# Nanobody mutations at the interface with a putative Leptospira cyclase

Target, a putative cyclase from Leptospira (possibly a single domain): MSHIYLNHLLKSDTPSYANNGKLEINRTRSIKNGDTSNETELLFSNHMGTHIDAPFHFGDDGKALDEYPPDFWICEVPYTIEYFAAPEEILSLEVLFPFLEKIPKNADILILKTGFEKYRTTNLEYYCFQNPAIEPNVGLWLRKNRKLKFFGFDYISLSSRAHRNMGKESHRAFLSETLGGVSIEGDPILLIEDMKLSELGKTLNKLIVSPFLFEKADGAPVTVLAELKN

Starting nanobody: QVQLQESGGGLVQAGGSLRLSCAASGTSLKRDGAGWYRQAPGKERELVASIFIYGITLYADSVKGRFTISRDNAKNTVYLQMNSLKPEDTAVYYCAVSKIPYSLGKGDVDYWGQGTQVTVSS

Residues are numbered sequentially along each chain, not by an antibody scheme. All structures and binding changes were predicted by computer, and none was measured in the laboratory.

The site combined a largely helical face of the target with a loop spanning L179 to E185. In the starting complex, the nanobody's CDR2 residues I53, Y54 and I56 together covered target L93, E94, F97, N137, L140 and W141, while CDR1 residue R31 formed a salt bridge with target E94. CDR3 residues P101 and Y102 met the target around N137, and nanobody L47, L58 and D61 engaged the loop.

## CDR2 and CDR3 on the helical face

The first step combined I53V and P101V, and predicted affinity was much lower. I53 had rested against target L93 and E94, and the backbone of P101 had hydrogen-bonded to target N137. The variant could not be placed reliably on the target. A shorter side chain at 53 or the loss of proline's rigidity may have been responsible, and the starting design remained the current lead.

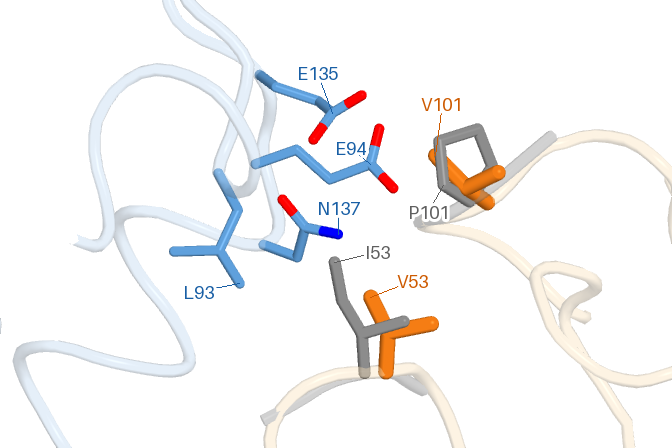
I53V and P101V near target L93, E94, E135 and N137, with old side chains in gray, new ones in orange and target residues in blue. These views use one predicted model apiece and draw its polar contacts as dashes; the text goes by what most predictions agree on, which may be fewer bonds.

Y102W, tested alone, was predicted to strengthen binding. Tryptophan kept the tyrosine's contacts with target E135, P136, N137 and M166 and also reached E169. The larger ring probably covered this surface more fully, outweighing a lost contact between framework L47 and target V182. The variant became the current lead.

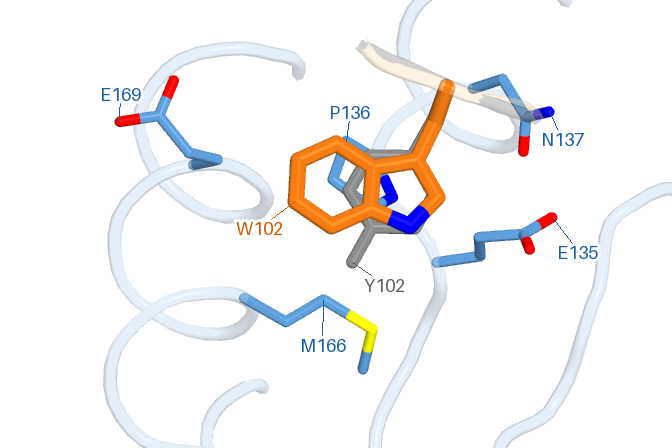
Y102W with target E135, P136, N137, M166 and E169.

Y54I with Y59W was predicted to impair binding and was not retained. Isoleucine at 54 still touched target L93 and F97 but lost the contact with E94 and the backbone hydrogen bond to W141, although nanobody I56 gained a contact with L93. Position 59 only grazed the target loop with either side chain, so removal of the ring at 54 was the likelier cause.

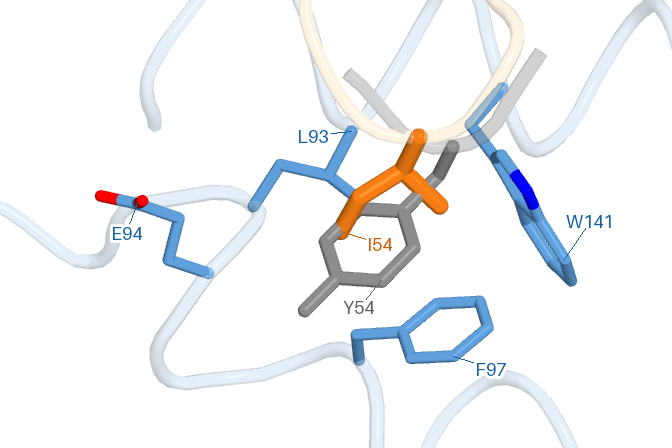
Y54I with target L93, E94, F97 and W141.

## The target loop and the E169 region

The next step paired Y59T with G105R and gave higher predicted affinity. Glycine at 105 had made no consistent contact, whereas arginine formed a salt bridge with target E169, despite lying near the positively charged target R172. T59 barely reached target V182. Elsewhere, nanobody I56 gained packing against target L93, and R31 lost packing against target E94. The salt bridge was a plausible source of the gain, though it was not isolated, and both mutations were carried forward.

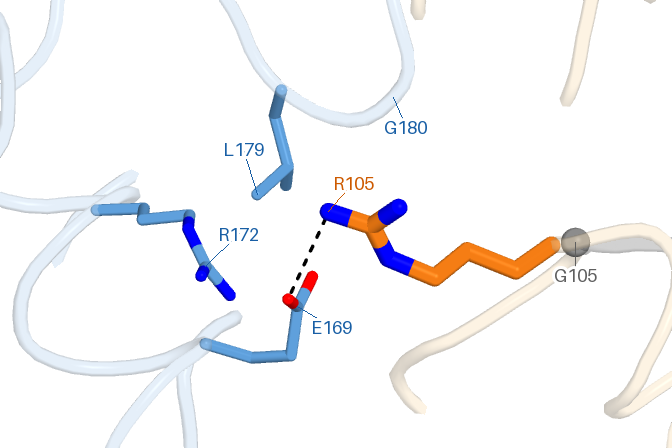
G105R with target E169, R172, L179 and G180.

T59Y with D108T left predicted binding essentially unchanged. The restored tyrosine formed a backbone-to-backbone hydrogen bond with target S183, and position 108 stayed out of steady contact. Nanobody T57 and L58 gained contacts with target K144 and I184, respectively, while Y54 lost target E94 and I56 lost target L93. These shifts may have offset one another, and the current lead was kept.

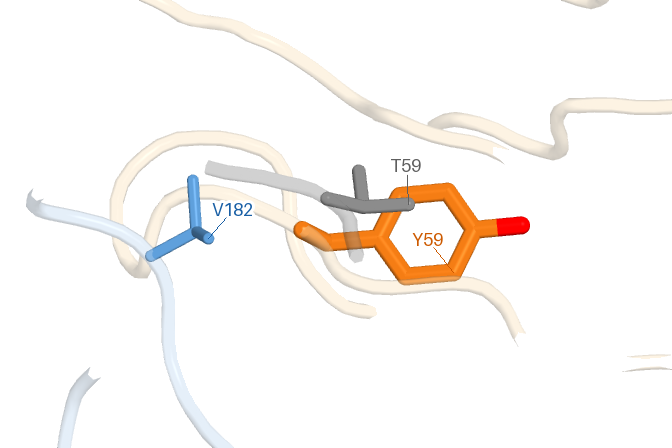
T59Y beside target V182.

## The CDR2 core and its neighbors

F52I and I56L together were predicted to destabilize the complex severely and were dropped. Position 52 still touched target N137, but leucine at 56 held only N137 and L140, giving up L93 and W141. Leucine matches isoleucine in size but branches farther from the backbone, so this hydrophobic patch may be sensitive to shape. Loss of the aromatic ring at 52 could also have contributed.

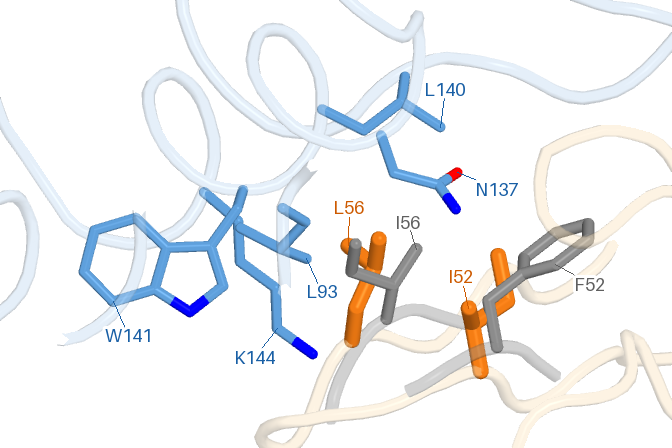
F52I and I56L with target L93, N137, L140, W141 and K144.

The combination of G33A and T59Y was superior by the score. Y59 again bonded to target S183 through the backbone, while CDR1 position 33 had no steady target contact before or after. Nanobody R31, F52 and L58 gained packing against target E94, L140 and I184, respectively, and I56 lost target L93. Because T59Y had brought no gain alongside D108T, alanine may have helped indirectly by restricting backbone flexibility. Both mutations entered the current lead.

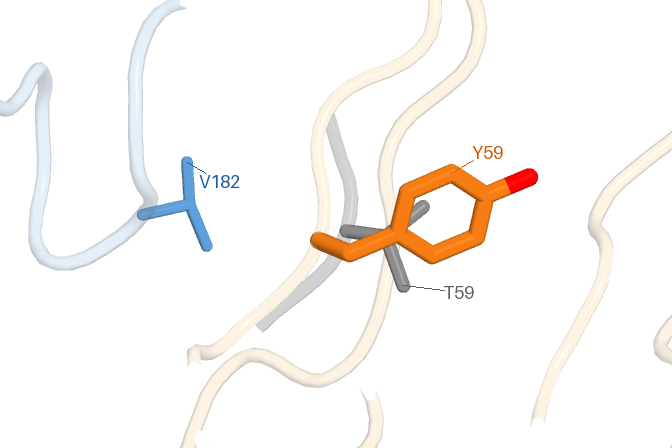
T59Y and the nearby target residue V182.

Introducing G55I and R105K sharply lowered predicted affinity. The backbone at 55 still hydrogen-bonded to target K144, and lysine kept both the salt bridge to target E169 and the contact with G180. However, nanobody F52 lost target N137, and L58 lost target L140 and I184. A bulky, branched residue in place of glycine may have distorted CDR2, but an effect of lysine could not be excluded. Neither mutation was kept.

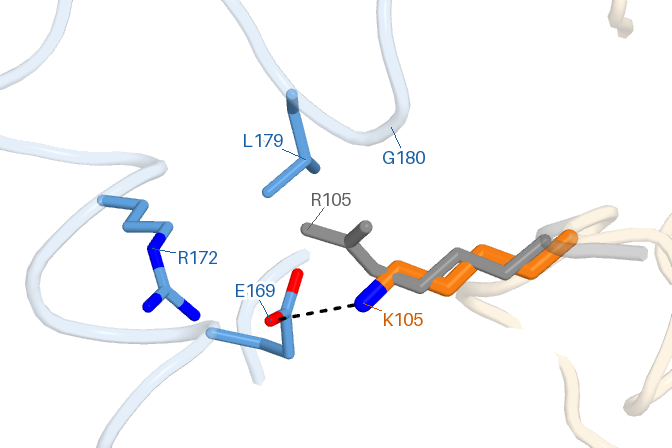
R105K with target E169, R172, L179 and G180.

A34L with F52Y was predicted to stabilize the complex, and this variant became the current lead. Tyrosine at 52 touched target N137 and L140 just as phenylalanine had, and position 34 made no steady contact. Nanobody L58 gained packing against target S183, R105 shifted its packing from target G180 to E169, and R31 lost packing against target E94. These small rearrangements did not clearly explain the gain or assign it to either mutation.

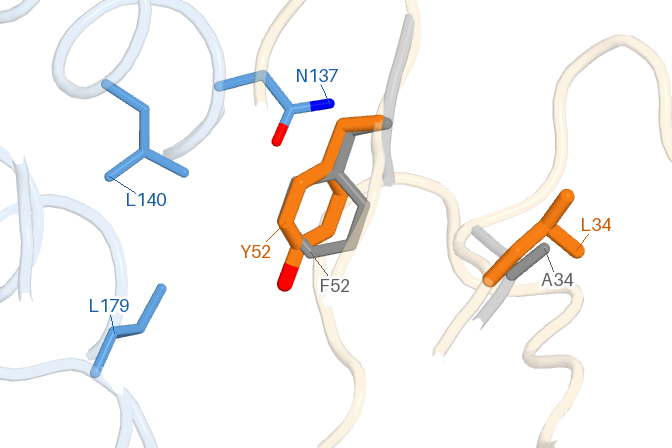
F52Y and A34L with target N137, L140 and L179.

## Side-chain and backbone contacts across CDR2 and CDR3

Y59F with R105P was far inferior by the score, so the current lead stood. Phenylalanine preserved the backbone bond to target S183, but proline lost both the salt bridge and the packing against target E169. That loss was the likely cause, perhaps compounded by proline's constraint on CDR3.

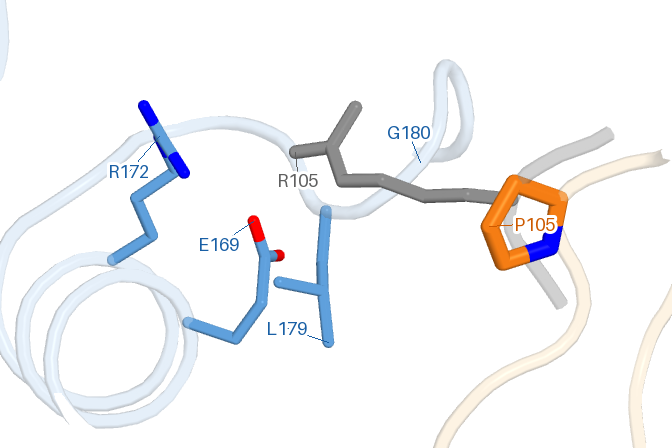
R105P with target E169, R172, L179 and G180.

The step combining Y52G and Y54T was predicted to weaken binding greatly and was discarded. Y52 had covered target N137 and L140, and Y54 had covered target L93, E94 and F97. With both rings removed, no reliable binding arrangement emerged, consistent with the loss of much of CDR2's packing surface.

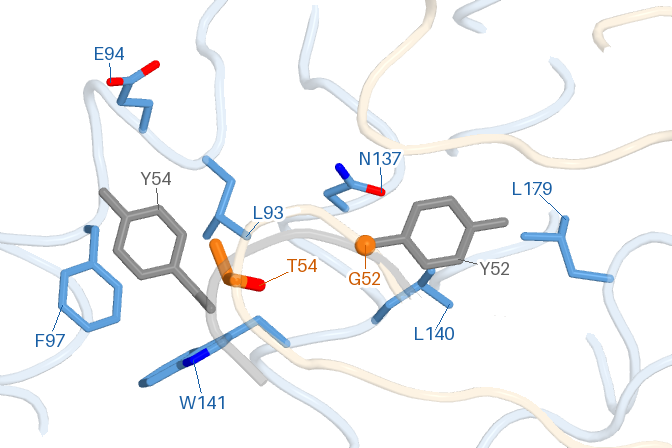
Y52G and Y54T, overlaid on the earlier design's pose, with target L93, E94, F97, N137, L140, W141 and L179.

Predicted affinity was also much lower for Y54N with P101N, and the current lead was unchanged. Asparagine at 54 touched only target L93, losing E94 and F97, and nanobody L58 lost target S183 and I184. The backbone bond from 101 to target N137 survived. The contacts therefore pointed to position 54, where a small polar side chain would be a poor cover for a mostly hydrophobic surface.

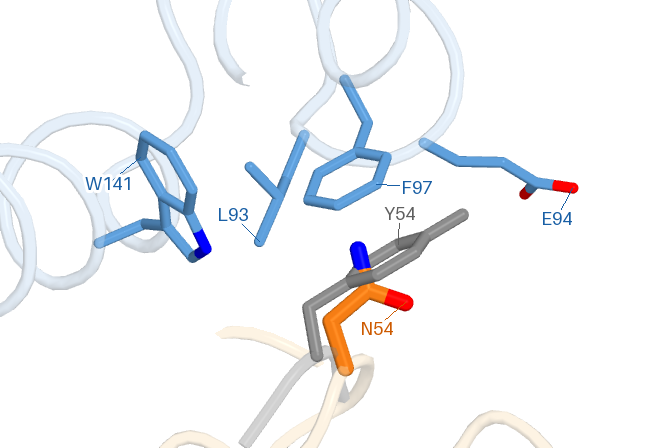
Y54N with target L93, E94, F97 and W141.

Y59F with P101S made no appreciable difference to predicted binding and was not adopted. Both positions kept their hydrogen bonds, to target S183 and N137, respectively. Because these bonds used the backbone, they evidently required neither the tyrosine hydroxyl nor the proline ring.

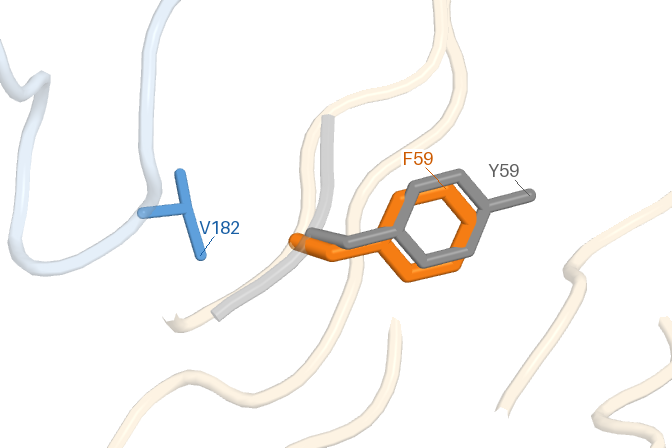
Y59F beside target V182.

G55E with Y59F likewise scored level with the current lead, which was retained. The backbone bonds to target K144 and S183 persisted, and glutamate formed no salt bridge with K144. Glycine was thus apparently not essential at 55. The tolerance of Y59F in both pairings also supported R105P as the cause of the earlier decline.

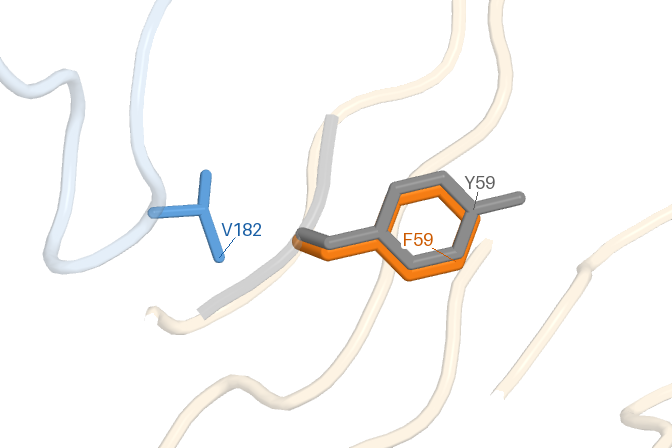
Y59F and the nearby target residue V182.

R105F on its own was predicted to weaken binding and was not carried forward. Phenylalanine lay against target E169 and G180, and nanobody W102 gained a contact with target N137, but the salt bridge disappeared. Added packing and removal of the like charge near target R172 apparently did not compensate for the lost ion pair.

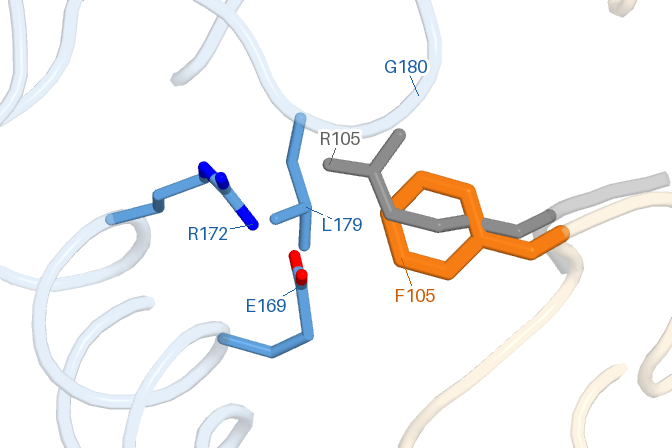
R105F with target E169, R172, L179 and G180.

## The complete interface

The best design overall carried G33A, A34L, F52Y, Y102W and G105R, with position 59 back at its original tyrosine. Its predicted affinity was much higher than that of the starting nanobody, and its interface was modelled with confidence.

Final nanobody: QVQLQESGGGLVQAGGSLRLSCAASGTSLKRDALGWYRQAPGKERELVASIYIYGITLYADSVKGRFTISRDNAKNTVYLQMNSLKPEDTAVYYCAVSKIPWSLRKGDVDYWGQGTQVTVSS

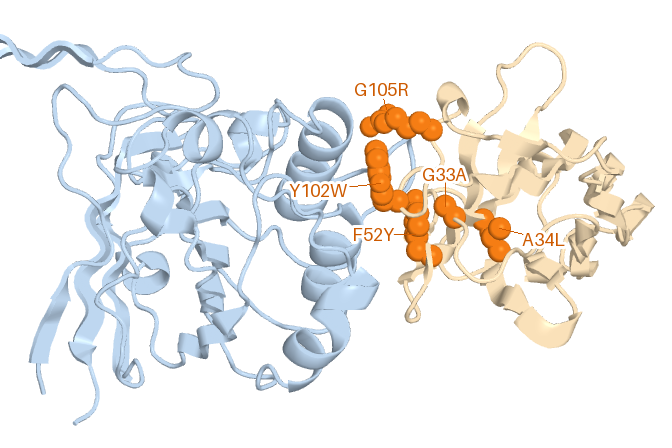
The final complex, with the target in pale blue, the nanobody in pale orange and side chains that differ from the start as orange spheres.

The predictions favored a nanobody with aromatic and hydrophobic CDR2 side chains on the target's helical face: Y54 over L93, E94 and F97, Y52 over N137 and L140, and I56 against L140 and W141. In CDR3, the two single mutations supported tryptophan at 102, spanning target P136 and M166, and arginine at 105, paired with target E169. Nanobody R31 supplied another salt bridge to target E94, and L47, L58 and D61 held the target loop, although these four were never varied. A33 and L34 accompanied predicted gains without steadily touching the target.

Nanobody positions 55, 59 and 101 bonded through the backbone and tolerated glutamate, phenylalanine and serine, respectively, although variants with isoleucine at 55, or valine or asparagine at 101, fared poorly. The predictions argued against removing the rings at 52 and 54 or the positive charge at 105. Even the conservative I53V, I56L and R105K warranted caution, since each appeared in a pair with much lower predicted affinity.